# Design review: a minibinder for a RusA family endonuclease

The binder covers a stretch of β-strands on the RusA family crossover junction endodeoxyribonuclease of Desulfovibrio piger, together with the loop and short helix near the target's C-terminus. The strands present histidines, charged groups and small side chains, while the helix offers leucines and a tyrosine. All structures and binding effects here are computed rather than measured, and may be mistaken.

Target sequence: MQALKYRLPWPPSVNHYWRHVVINGRPRTLLSKEGREYKLQAVDAVRGQRRGPSAPLSGRIAISVTLFPPDKRRYDLDNRIKAVQDSLTAAGVWEDDNQVKVLHLEEGEVVKGGACIVHIAPAPDRIALLSAYGEEED

Starting binder, 88 residues: KLKEIGKEMALEIEELLKEKGMLNEEELKELEETINEIPFKQLKSLYHFMLIAFAMVKDEKVKKEIFKIYKKYKKKFKEEEKKEEEEQ

Computed backbone of the complex, before any changes:
Amino acid sequence: MQALKYRLPWPPSVNHYWRHVVINGRPRTLLSKEGREYKLQAVDAVRGQRRGPSAPLSGRIAISVTLFPPDKRRYDLDNRIKAVQDSLTAAGVWEDDNQVKVLHLEEGEVVKGGACIVHIAPAPDRIALLSAYGEEED
Amino acid sequence: KLKEIGKEMALEIEELLKEKGMLNEEELKELEETINEIPFKQLKSLYHFMLIAFAMVKDEKVKKEIFKIYKKYKKKFKEEEKKEEEEQ
């Protein structure tokens, strides 16, 4: 697996991505209008940034998400990750978002309109990593 | 400054990969963009950059060198975090 990078639109918060409704007395979770629009834009962005045919990534994955806010207002960053992960799953970047074993989230600079950059890399098991490369426990 | 420590790590790793002939011109340009895109305000940014570098090479000895650089800057980053906390 090689490292990947995708530039995505500013993601909605989870409360704006999903809608929770009751149908025939049963709770259902559906995409909101804003959620559907975001997902389409993110899938299109992934397709426009691919450099050829690629299968969904397999195995353990690490992602680093940098969120570039649209203005200087305060934003809760952690509630925007679900929209990003769901959209990347829908775009076929990986098979299932449960493959994401390492998640890093960081705020970037203010960018007009907002932005999101996702860096994707293999996520080796930490113990295996230390065994193979960390002999210098020096 | 914490951001500068992370960038220094990234540049040292980039120089290592250049010296070992691991990257072509396109890969080097992509790596430089990544160095400028990552904020490096958190320790986890250093770890994630190390993983990105791991994905770019096959040579296990080079991977060991990358991990050593990461550990050196992880220590520096933690020491700087302590200093900034004490100045608060």

At the start, the binder's helix 2 faces target K5, R7 and H119, and the following loop runs past target H104 and E106. Helix 3 crosses the strands, and helix 4 lies against target Y133. Each mutant is made from the best binder so far, called the parent.

## The binder's loop and the helices around it

Consider I38G, F40W and F67Y together. Relative to the parent, predicted affinity is sharply lowered. In the parent, I38 and F40 only graze target H119 and E106, while F67 rests against target L129, L130, Y133 and G134. The mutant cannot be placed reliably on the target, so its contacts offer no explanation.

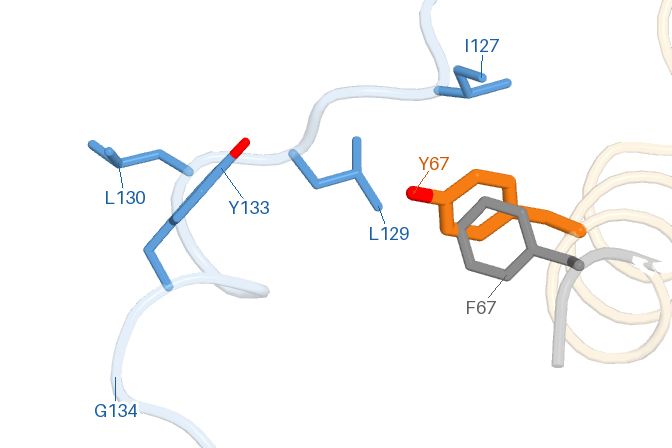
F67Y beside target L129, L130 and Y133, with the old side chain in gray, the new one in orange and target residues in blue. These views use one predicted model apiece and draw its polar contacts as dashes; the text goes by what most predictions agree on, which may be fewer bonds.

Computed against the parent, S45G, H48F and K68Y come out positive for binding. F48 loses the histidine's hydrogen bond to the target H119 backbone, but keeps its neighbors and also reaches target I120 and A121. G45 gives up hydrogen bonds to target H104 and E106, and Y68 leaves target E136. A nonpolar ring plausibly suits the patch around target A62 and I63, though no mutation is isolated. This mutant becomes the parent.

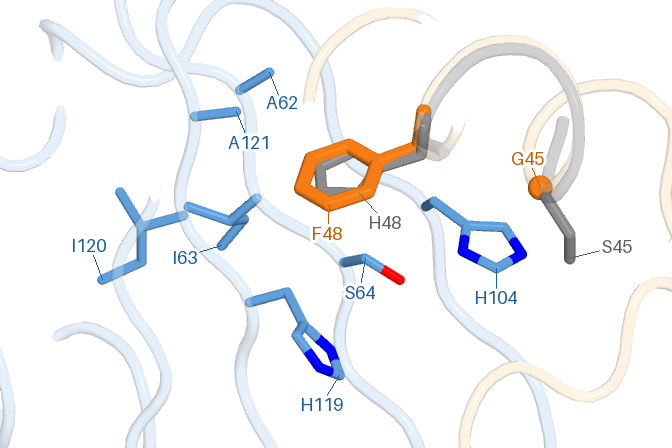
H48F and S45G with target A62, I63, S64, H104 and H119 to A121.

The predicted verdict on P39S, L51V and F54V is greatly reduced binding. In the parent, P39 sits against target T66 and E106, L51 against target P124, and F54 against target L129 and Y133. No dependable complex emerges, perhaps because the valines remove nonpolar surface while serine loosens the loop.

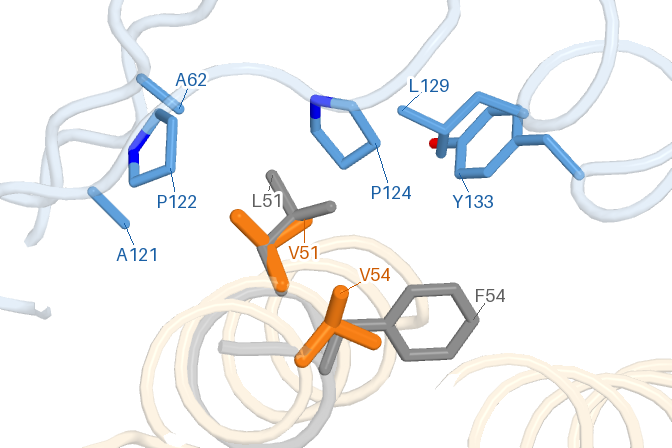
L51V and F54V with target P122, P124, L129 and Y133.

With E37G, L51N and F67W, modelled affinity falls far below the parent's. Glycine removes the side chain that forms salt bridges with target K5 and R7, asparagine puts a polar group where leucine meets target P124, and tryptophan adds bulk near target Y133. Any of these could matter, since the mutant's placement is uncertain.

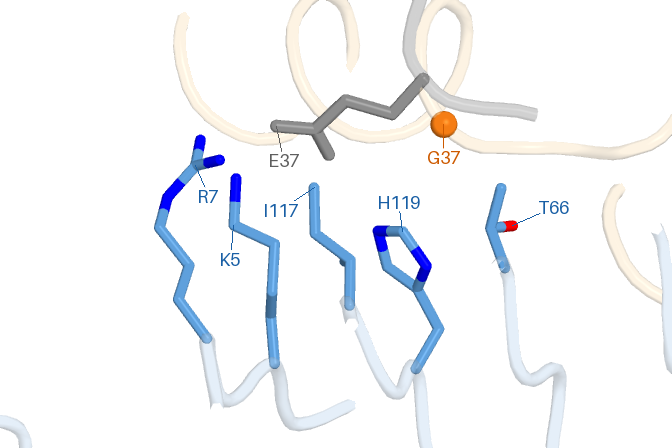
E37G, overlaid on the parent's pose, with target K5, R7, I117 and H119.

For G45Q, F54M and K74Y, the computed outcome is strongly negative for binding. The parent's K74 has no stable partner, G45 lies close to target H104, and F54 meets the target helix. Crowding at 45 or loss of the ring at 54 is plausible, but there is no convincing bound arrangement to confirm either.

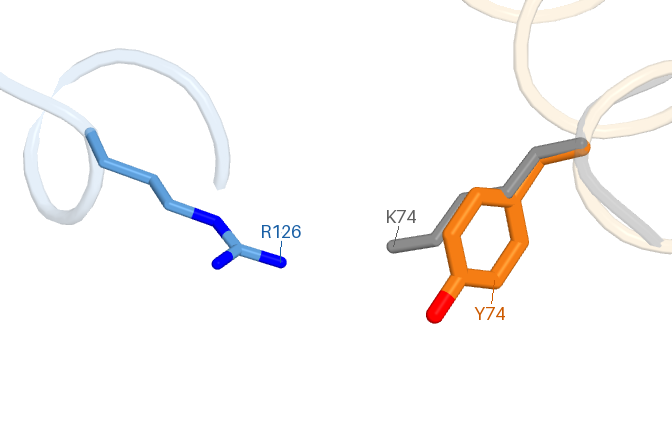
K74Y, overlaid on the parent's pose, with target R126.

## The target's acidic tail and the binder's helix 3

The verdict on K71L is essentially unchanged predicted binding, and the parent stays. The lysine's salt bridge with target E135 gives way to glancing contact with target E135 and E136. That ion pair at the rim of the interface appears to contribute little.

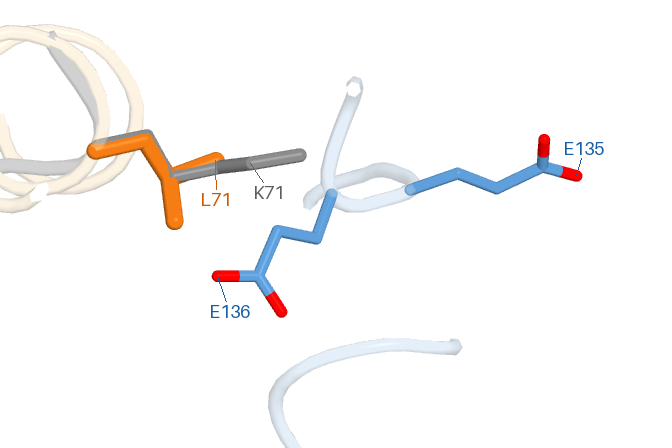
K71L with target E135 and E136.

Consider G45F alone: expected affinity is lowered. The ring gains contact with target H104 and E106, but binder F40 and K41 lose their backbone hydrogen bonds to that glutamate, and binder P39 leaves target T66. Bulk here seems to displace the binder's loop, at a cost that a new salt bridge from K41 to target E106 does not repay.

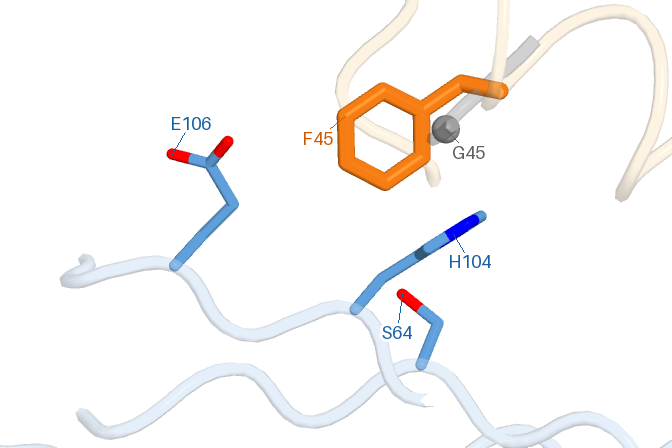
G45F with target S64, H104 and E106.

Computed against the parent, Y47H, F48Y and F67Y are heavily negative for binding. Each makes an aromatic contact more polar: the parent's Y47 and F67 touch target L129, and F48 lies on the strands. The mutant finds no well-defined position, leaving the individual effects unresolved.

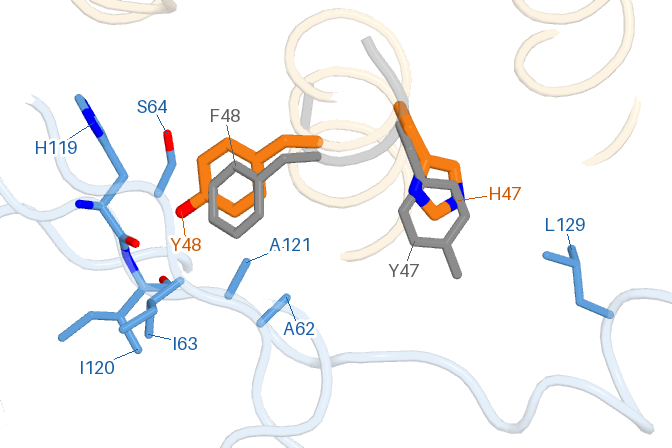
F48Y and Y47H with target A62 to S64, H119 to A121 and L129.

The predicted verdict on F48Y by itself is greatly reduced binding. Tyrosine keeps the phenylalanine's neighbors and adds hydrogen bonds to the backbone of target H119, I120 and A121, while binder I52 loses target H119. Those bonds may not repay the cost of burying a hydroxyl in a snug site. This mutation could be enough to explain the preceding result.

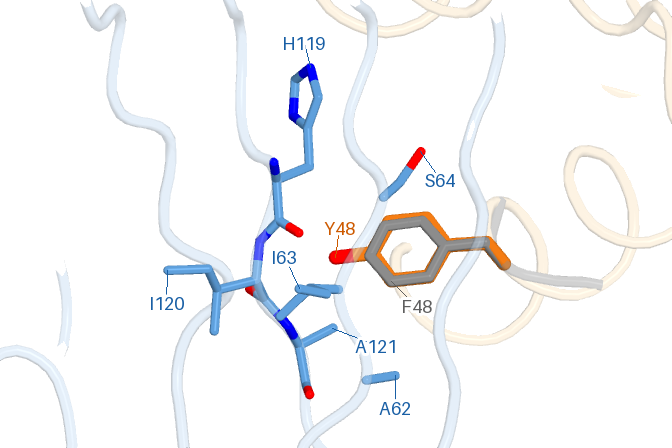
F48Y with target A62 to S64 and H119 to A121.

With L51V alone, modelled affinity drops. Valine still touches target P124, but binder F48 loses target I120 and A121, and binder A55 loses target P122. The shorter, β-branched residue probably changes how helix 3 is seated.

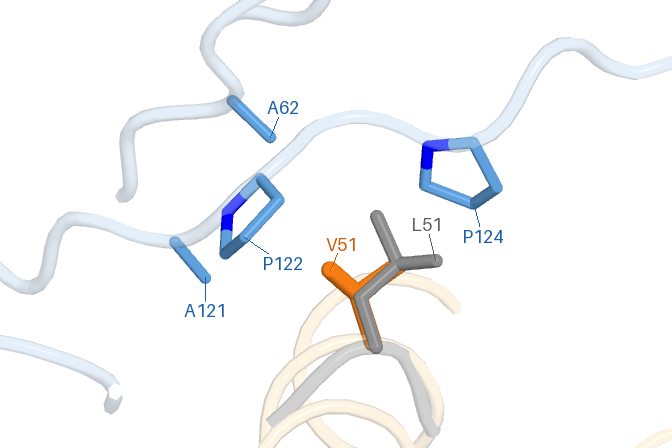
L51V with target A62, A121, P122 and P124.

## Helix 2, the loop and the target's strands

For E37D, the computed outcome is positive for binding, and the mutation is carried forward. Aspartate loses the salt bridge to target R7, but keeps the one to target K5 and the hydrogen bond to target H119. Its backbone also bonds to target T66. The shorter acid may let the end of helix 2 settle closer to the strands.

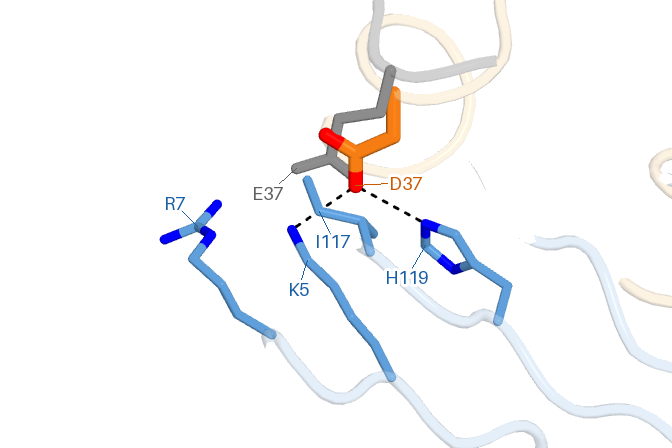
E37D with target K5, R7, I117 and H119.

The verdict on E26I, P39I and G45A is improved predicted binding. I26 gives up a salt bridge with target R51, and I39 keeps target E106 while leaving T66. A45 now rests on target H104, as does binder Q42, whose hydrogen bond to target E106 moves from backbone to side chain. Alanine may fill a small gap and steady helix 3, but the credit cannot be divided. All three enter the parent.

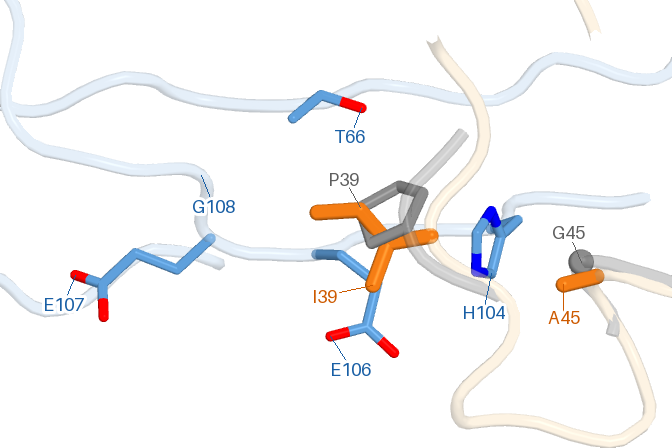
P39I and G45A with target T66, H104 and E106.

Consider E30K, F48Y and L51R. Predicted affinity is sharply lowered, and no reliable complex forms. Lysine reverses a charge that pairs with target R51, and arginine replaces a leucine now lying against target A123. Both look unfavorable, although F48Y was already costly alone in an earlier parent.

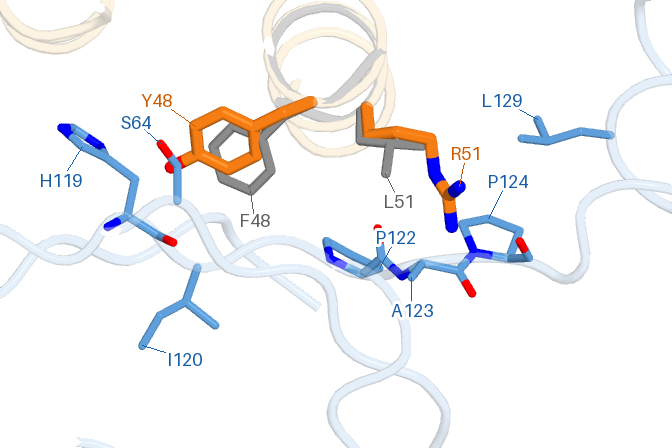
F48Y and L51R, overlaid on the parent's pose, with target S64, H119, A123 and P124.

Computed against the parent, E30L, L51Q and F54E are strongly negative for binding. They remove the acid facing target R51 and put polar groups where the parent meets target A123, L129 and Y133. Loss of helix 3's nonpolar face is a likely cause, though the mutant's position is too uncertain to show it.

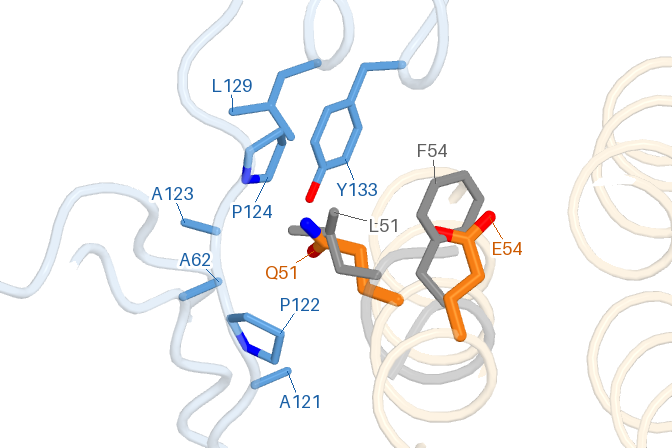
L51Q and F54E with target A123, P124, L129 and Y133.

The modelled verdict on D37T, I39S and Q42S is much weaker binding. T37 remains against the strands but loses the salt bridge to target K5 and the hydrogen bond to target H119. S42 loses the glutamine's bonds to target L105 and E106, and binder F48 slips from target I120 and A121. New hydrogen bonds from S39 to target E106 apparently cannot compensate.

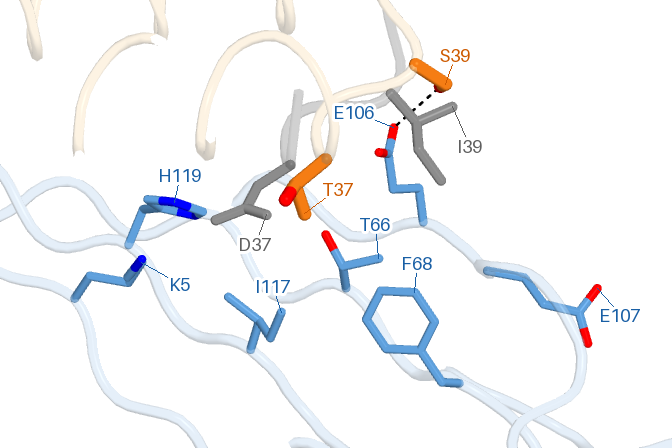
D37T and I39S with target K5, T66, E106 and H119.

## The target's C-terminal helix and the E106 patch

With K64R, expected affinity is neither appreciably raised nor lowered, so the parent keeps lysine. Arginine holds the contact with target Y133 and adds a hydrogen bond to the backbone of target A132. A peripheral bond like this may gain little over bonding to water.

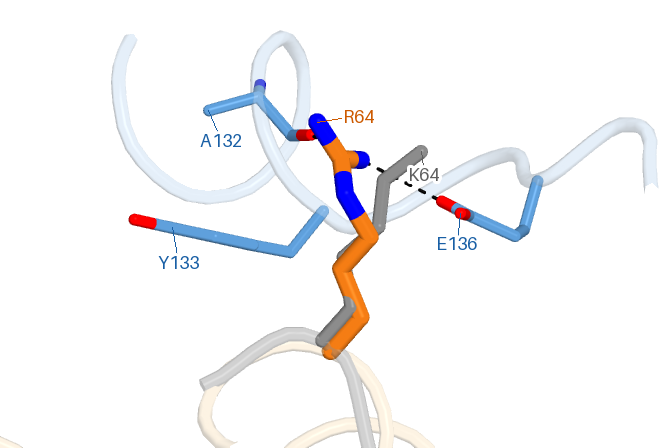
K64R with target A132, Y133 and E136.

For L51W, I52M and F67R, the computed outcome is steeply negative for binding. W51 meets target P124 instead of A123, and M52 adds target A3 to its contact with A121. R67 abandons target L130, Y133 and G134 and only brushes the acidic tail. Losing that aromatic contact is a plausible cause, as is the added bulk at 51.

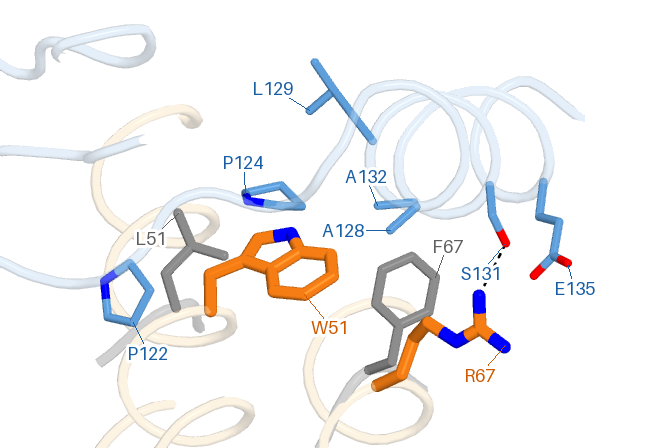
L51W and F67R with target P122, P124, L129 and E135.

The predicted verdict on I39L is reduced binding. Leucine still touches target E106, and binder K41 regains a backbone hydrogen bond there, but binder Q42 loses both its bond to that glutamate and its packing against it. Side-chain shape at 39 seems to influence how the loop presents Q42.

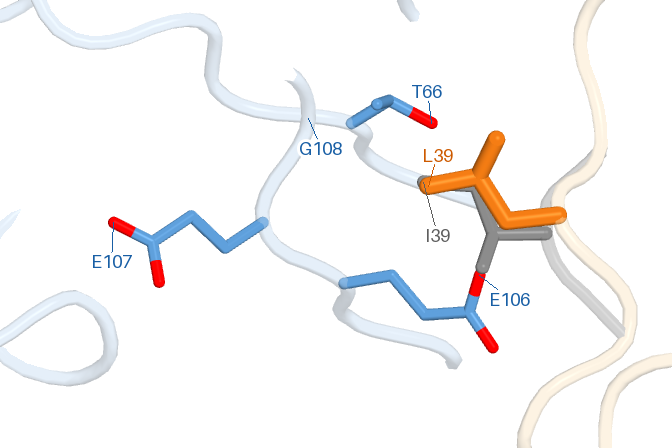
I39L with target T66, E106, E107 and G108.

## The whole interface

The best design carries E26I, E37D, P39I, S45A (by way of glycine), H48F and K68Y, and is predicted to bind far better than the start, with a confidently modelled interface.

Final binder: KLKEIGKEMALEIEELLKEKGMLNEIELKELEETINDIIFKQLKALYFFMLIAFAMVKDEKVKKEIFYIYKKYKKKFKEEEKKEEEEQ

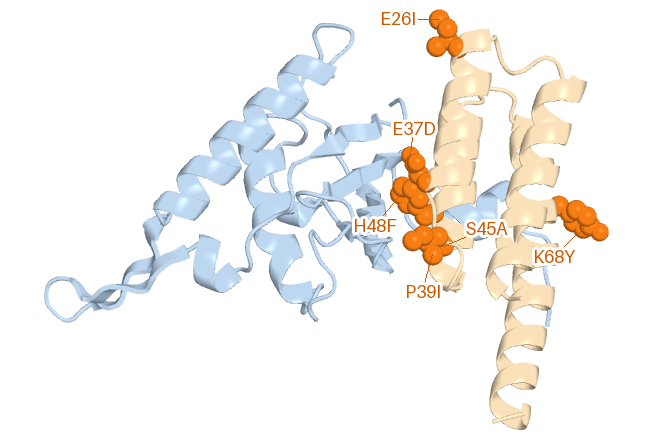
The final complex, with the target in pale blue, the binder in pale orange and side chains that differ from the start as orange spheres.

The predictions favor a nonpolar center on helix 3: phenylalanine at 48, against target A62 to S64 and H119 to A121, and leucine at 51, beside target A123. They favor a small residue at 45, against target H104, and a short acid at 37, reaching target K5 and H119. In the loop, they prefer isoleucine to leucine at 39, with binder Q42 bonding to target L105 and E106. Binder F54 and F67 cover the target helix and seem worth keeping, although they, like Q42, are changed only in combinations.

The predictions argue against a hydroxyl on the ring at 48, bulk at 45 and valine at 51, and less directly against polar groups on the face formed by 51, 54 and 67. Peripheral polar contacts at 64 and 71 make little modelled difference, and an added hydrogen bond is no assurance of better predicted binding.